Changing a minibinder for a PD-(D/E)XK nuclease superfamily protein

Our target was a PD-(D/E)XK nuclease superfamily protein from Eubacteriales.

Target sequence: MIFLKKKCFYHGFVLGLMVDKRDDYIIKSNKESGFGRYDVMMIPRDTKNSSLLGLILEFKVINHSVEKSLEETVKSALQQIEEKKYDTELLKAGVKKENIRHYGFAFEGKKVLIGTDE

Starting binder: MSLKEAIRKIASRIFKIIEELDKRKRKYDVKKSDSNPVERRLEGFDVKLYYDKESGIRFFLIDLTKIFWELEKLR

Every structure and outcome here was predicted by computer, not measured in an assay.

Let's talk about D29R, in a binder loop where the aspartate had no lasting contact with the target. It didn't change predicted binding. The arginine only grazed target E118, probably too lightly for the opposite charges to matter, and the starting design remained our baseline.

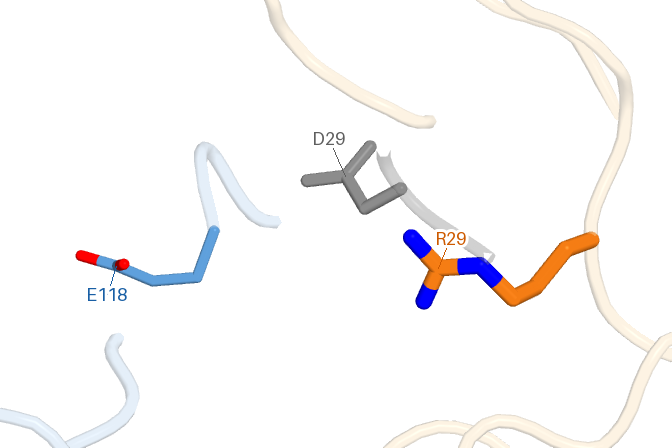
D29R near target E118, with the old binder overlaid on the new pose, the old side chain gray, the new one orange and the target blue. These views use one predicted model apiece and draw its polar contacts as dashes; the text goes by what most predictions agree on, which may be fewer bonds.

Round two paired L61F and I62L in the binder's third strand. L61 lay against target K111 and L113, while I62 touched target V112 and shared a backbone hydrogen bond with it. When both were introduced, predicted binding was essentially unchanged. F61 kept the same partners, and L62 kept the bond while leaning onto target I114, so these hydrophobic replacements seemed tolerated.

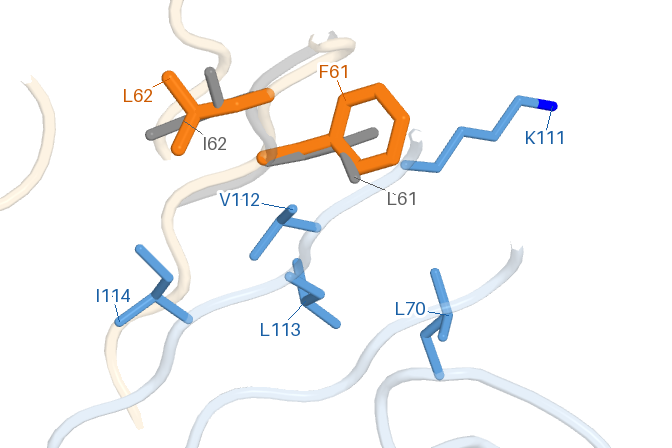
L61F and I62L beside target K111, V112, L113 and I114.

A quick pass on L61E, replacing that same leucine against target K111 and L113: it seemed neutral in the prediction. The glutamate kept both contacts and formed a salt bridge with K111. Binder D22 lost its hydrogen bond to target Y103, which may have offset any gain.

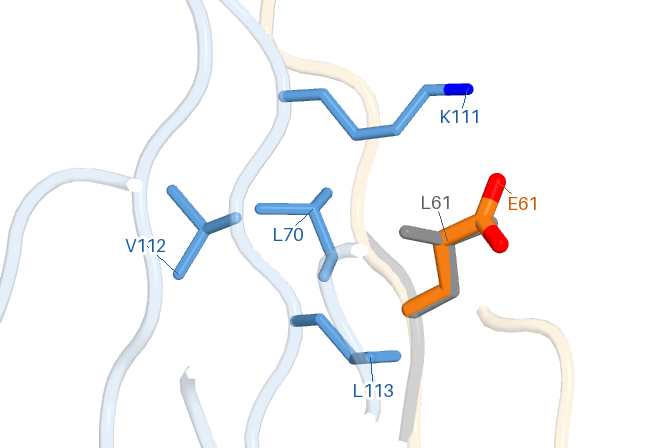
L61E among target L70, K111, V112 and L113.

Round four combined I62Y, at the contact with target V112, and L71Y, where the binder's second helix brushed target I2. In this model, the pair appeared to leave the binder worse at binding. Y62 kept its backbone bond but moved onto target I114, and Y71 made no stable contact. A ring may be too bulky at 62, though either change could have been responsible.

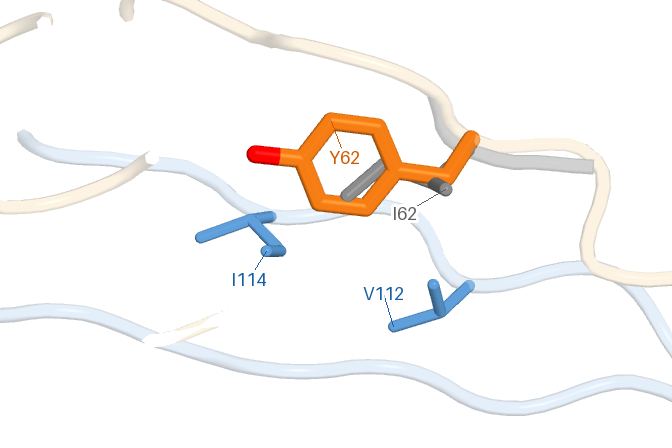
I62Y beside target V112 and I114.

Let's take F59Y with D63W. Binder F59 rested on target E71, V74 and L113, while D63 hardly reached target K110. The pair didn't alter predicted binding. Tyrosine preserved the ring's contacts and tryptophan merely skimmed target K110 and K111, so apparently little was added.

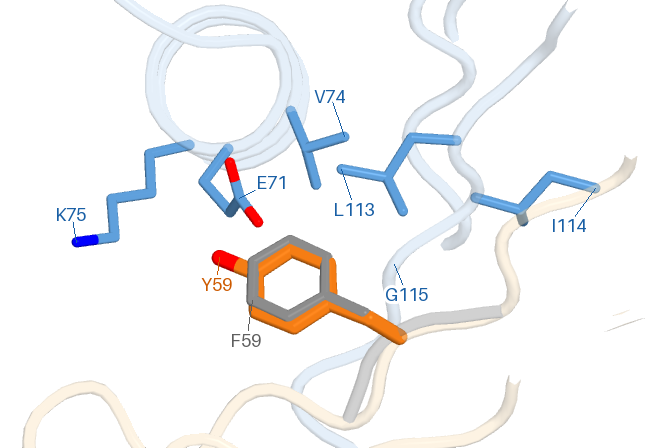
F59Y with target E71, V74 and L113 among its neighbours.

Next came R58K, where the arginine touched target T116 and bonded to it backbone to backbone. When this went into the baseline, modelled binding stayed about the same. Lysine kept both interactions, as we might expect when the charge is conserved and the bond belongs to the main chain.

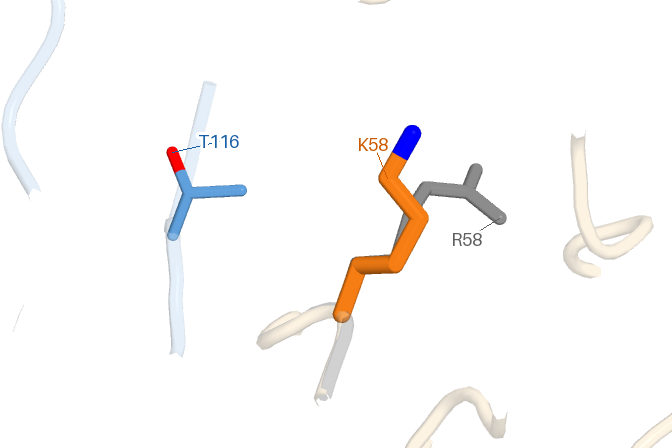
R58K next to target T116.

Round seven brought K25R, at a loop position with no regular target partner, and G56E, at a glycine just within reach of target T116 and D117. In brief, they seemed neutral for predicted binding. R25 hydrogen-bonded to the backbone of target E118 but also approached the positive target R101, so attraction and repulsion may have cancelled.

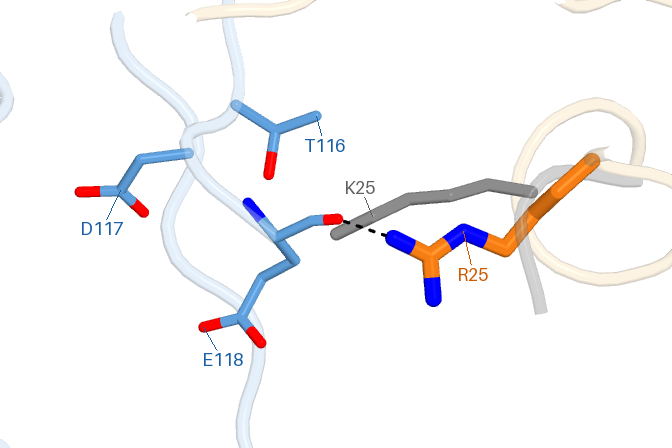
K25R near target T116, D117 and E118.

F68Y and E72Q changed the second helix, where F68 touched target I2, F9 and K110, and E72 bonded to the backbone of target M1. In this model, they left the binder no better or worse at binding. Y68 retained only K110 and Q72 let go of the target, suggesting that the lost contacts contributed little.

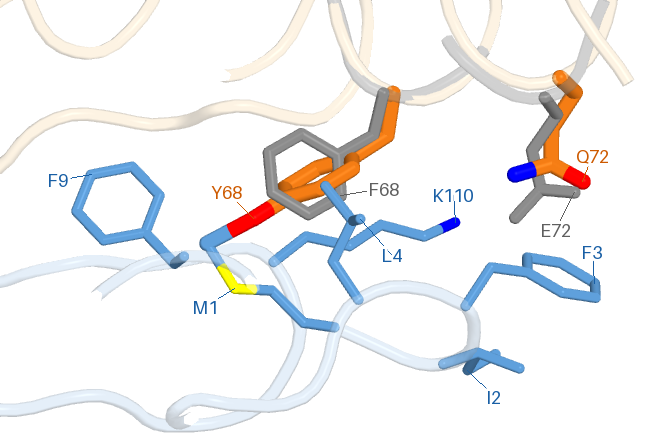
F68Y and E72Q with target M1, I2, F9 and K110.

Let's talk about F15W and I57K. In the first helix, F15 sat against target L17, K21, M42 and L55, and in the third strand, I57 met target K75, L78 and G115. Together the changes helped predicted binding, and both entered the baseline.

W15 kept the old partners, reached target D20 and L57, and hydrogen-bonded to the backbone of target L17. Tryptophan offers a broader ring system than phenylalanine, plus an NH donor, which plausibly suited this largely hydrophobic patch. K57 still lay along target K75 and L78, while its charged tip formed a salt bridge with target D117. Neither change was tried alone, so we cannot divide the credit.

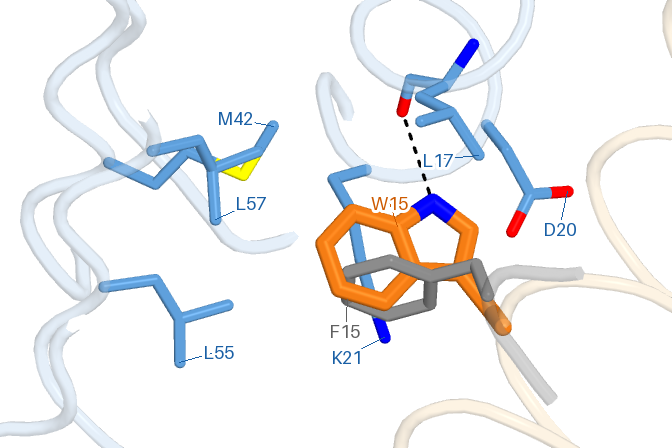
F15W among target L17, D20, K21, M42, L55 and L57.

On that baseline came S12R and F59I. The serine only brushed target D20, while the phenylalanine covered target E71, V74, L113 and G115. When both were introduced, predicted binding was essentially unchanged. The binder shifted, R12 made a salt bridge with D20, and I59 touched only target K75. The new bridge may have compensated for the lost packing.

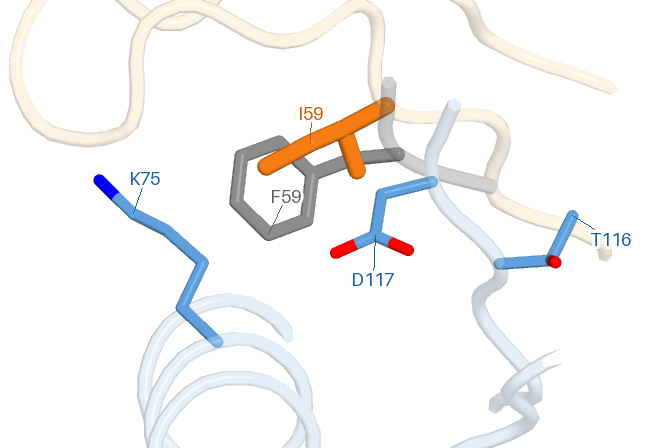
F59I near target K75, T116 and D117, with the old binder overlaid on the new pose.

A quick look at R26H, at a loop residue without a persistent target contact: computed binding seemed unaffected. Histidine found no partner either, which probably explains the result.

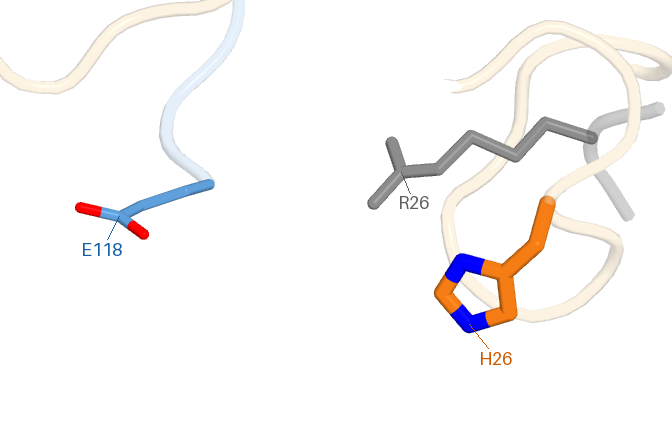
R26H shown with target E118.

Round twelve joined R24V and I62D. R24 bonded to the backbone of target S50, touched target L53 and sat near target R101, while I62 held target V112. In this model, the changes appeared to weaken binding. V24 lost contact, the binder shifted, and D62 made its backbone bond with target I114 instead of V112. Placing a charge at a hydrophobic contact may have displaced the strand, although the loop change could also have mattered.

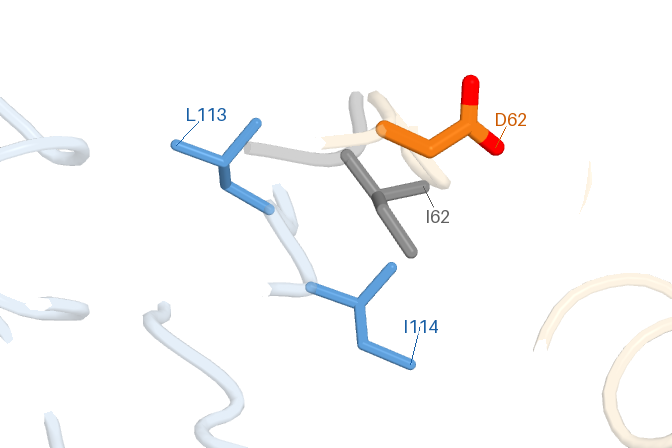
I62D beside target L113 and I114, with the old binder overlaid on the new pose.

Let's turn to I14T and L71I. Binder I14 leaned on target F13 and L17, and L71 on target F9. The pair hurt predicted binding. Both new residues kept the same partners, so the contacts don't explain it. Perhaps the smaller, polar threonine covered the hydrophobic surface less well, or these two beta-branched residues suited their helices poorly.

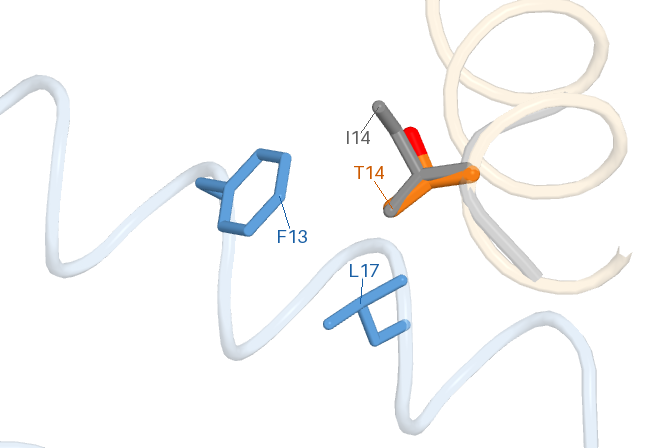
I14T against target F13 and L17.

S55R replaced a loop serine that touched target K75. When it was introduced, expected binding stayed much as it was. The arginine rested on target E71 instead, and binder K32 lost a salt bridge to target E118, apparently a rearrangement with no net benefit.

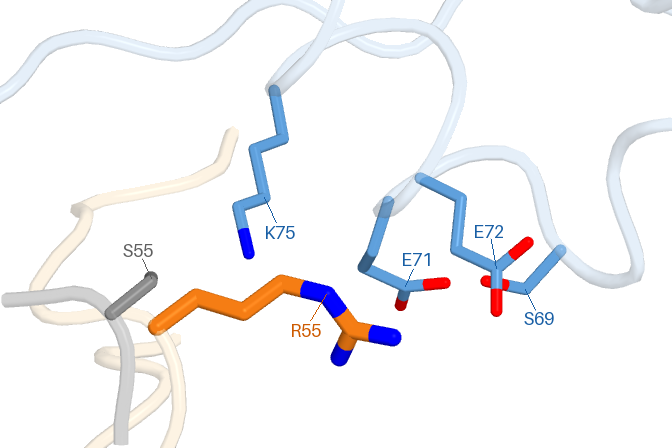
S55R near target S69, E71, E72 and K75.

Then came L3M and R8Y in the first helix, where L3 had no settled contact and R8 sat near the like-charged target R22. The short version: predicted binding seemed unchanged. M3 stayed free, while Y8 settled onto target L15, G16 and V19. That looks favorable, and the contacts don't explain why no gain followed.

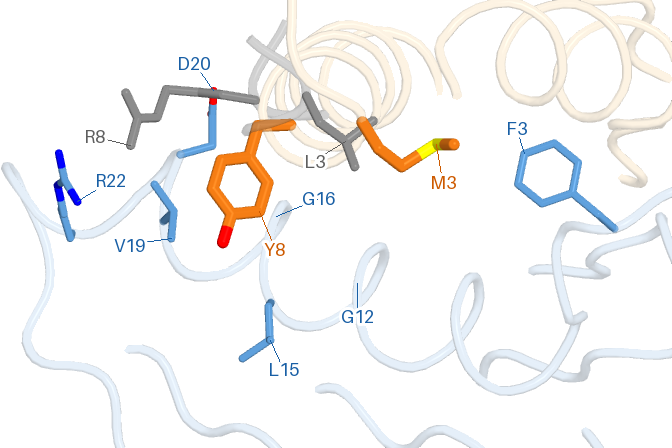
R8Y and L3M with target F3, L15, G16, V19 and R22.

F60E and I62W changed two strand residues whose backbones bonded to target I114 and V112, respectively. In this model, they left the binder far worse at binding. The pairing slipped by two residues, with E60 bonding to target T116 and W62 to target I114. A charge and a large ring on the same face of the strand may have been incompatible with the original alignment.

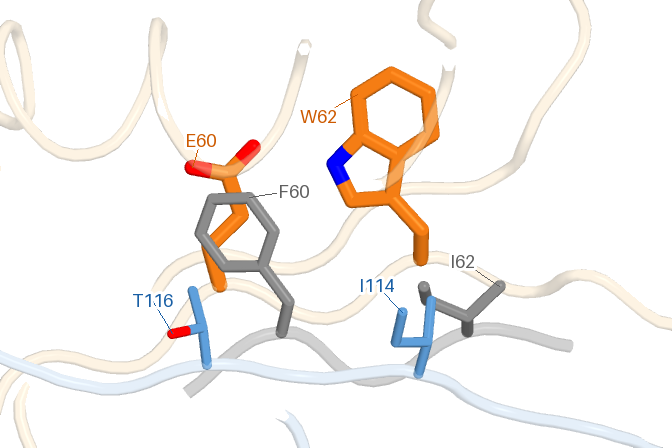
I62W and F60E beside target I114 and T116, with the old binder overlaid on the new pose.

Let's talk about L61K, at the leucine lying against target K111 and L113. It hurt predicted binding severely. Lysine kept only L113, and binder A11 and W15 lost some packing, though the same losses had been tolerated in round ten. Since phenylalanine and glutamate were accepted here on the earlier baseline, the likely problem was a positive charge beside target K111.

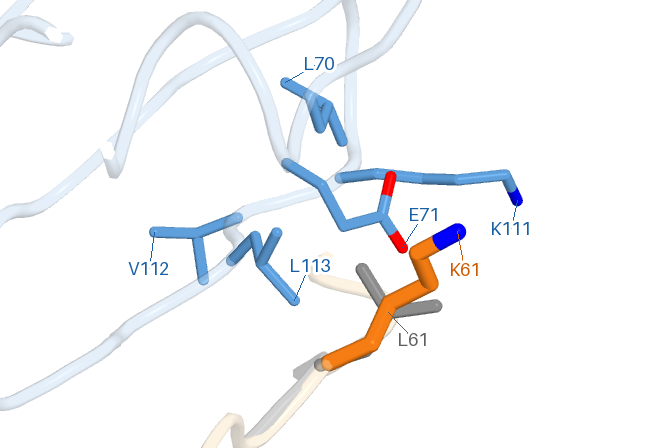
L61K with target E71, K111 and L113 among its neighbours.

R58Q returned to the arginine whose backbone paired with target T116. When it entered the design, predicted binding was essentially unchanged. Glutamine kept that bond, as lysine had, suggesting that the backbone mattered more here than the charge.

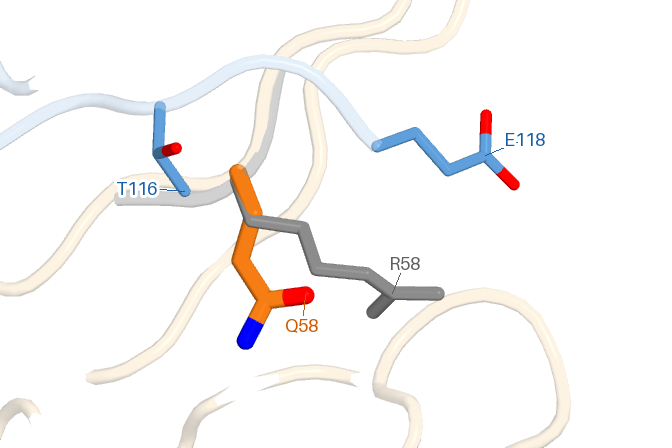
R58Q near target T116 and E118.

Now a quick pass on F60I, where phenylalanine's only steady link was a backbone bond to target I114: it seemed to help predicted binding, and it joined the baseline. Isoleucine kept that bond without adding target contacts of its own. Elsewhere, binder L21 reached target G115, binder R24 bonded to the backbone of target E98, and binder R26 replaced K32 in a salt bridge with target E118. The benefit was probably indirect, as beta-branched isoleucine favors strands and may have helped the binder settle.

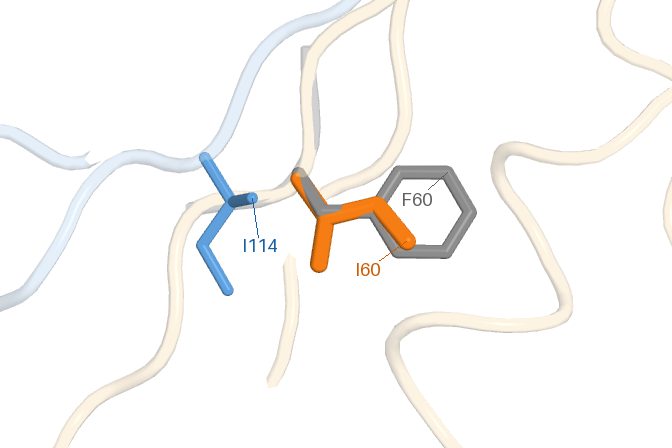
F60I beside target I114.

The best design carried F15W, I57K and F60I. Its interface was confidently modelled, and it was predicted to bind far better than the starting design.

Final binder: MSLKEAIRKIASRIWKIIEELDKRKRKYDVKKSDSNPVERRLEGFDVKLYYDKESGKRFILIDLTKIFWELEKLR

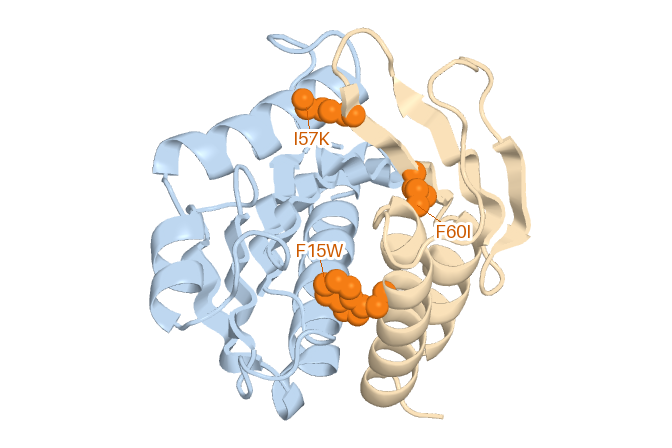
The final complex, with the target pale blue, the binder pale orange and the changed side chains as orange spheres.

So what does this target want? The predictions favor a helix and a strand working together. On the binder's first helix, they favor hydrophobic residues at 14 and 18, against target F13 and L17 and target Y103, F105 and I114, respectively. They also favor tryptophan at binder 15, reaching target M42, L55 and L57, in combination with lysine at binder 57 near target D117.

Along the strand, they favor backbone pairing of binder 58, 60 and 62 with target T116, I114 and V112, with isoleucine at 60 and isoleucine or leucine at 62. Position 58 and most loop sites tested were forgiving, and extra contacts alone were often not enough. The clearest thing to avoid is lysine at binder 61, beside target K111. Less certainly, because those changes came in pairs, the predictions also argue against acidic residues at binder 60 or 62, large rings at 62, threonine at 14 and replacing the leucine at 71.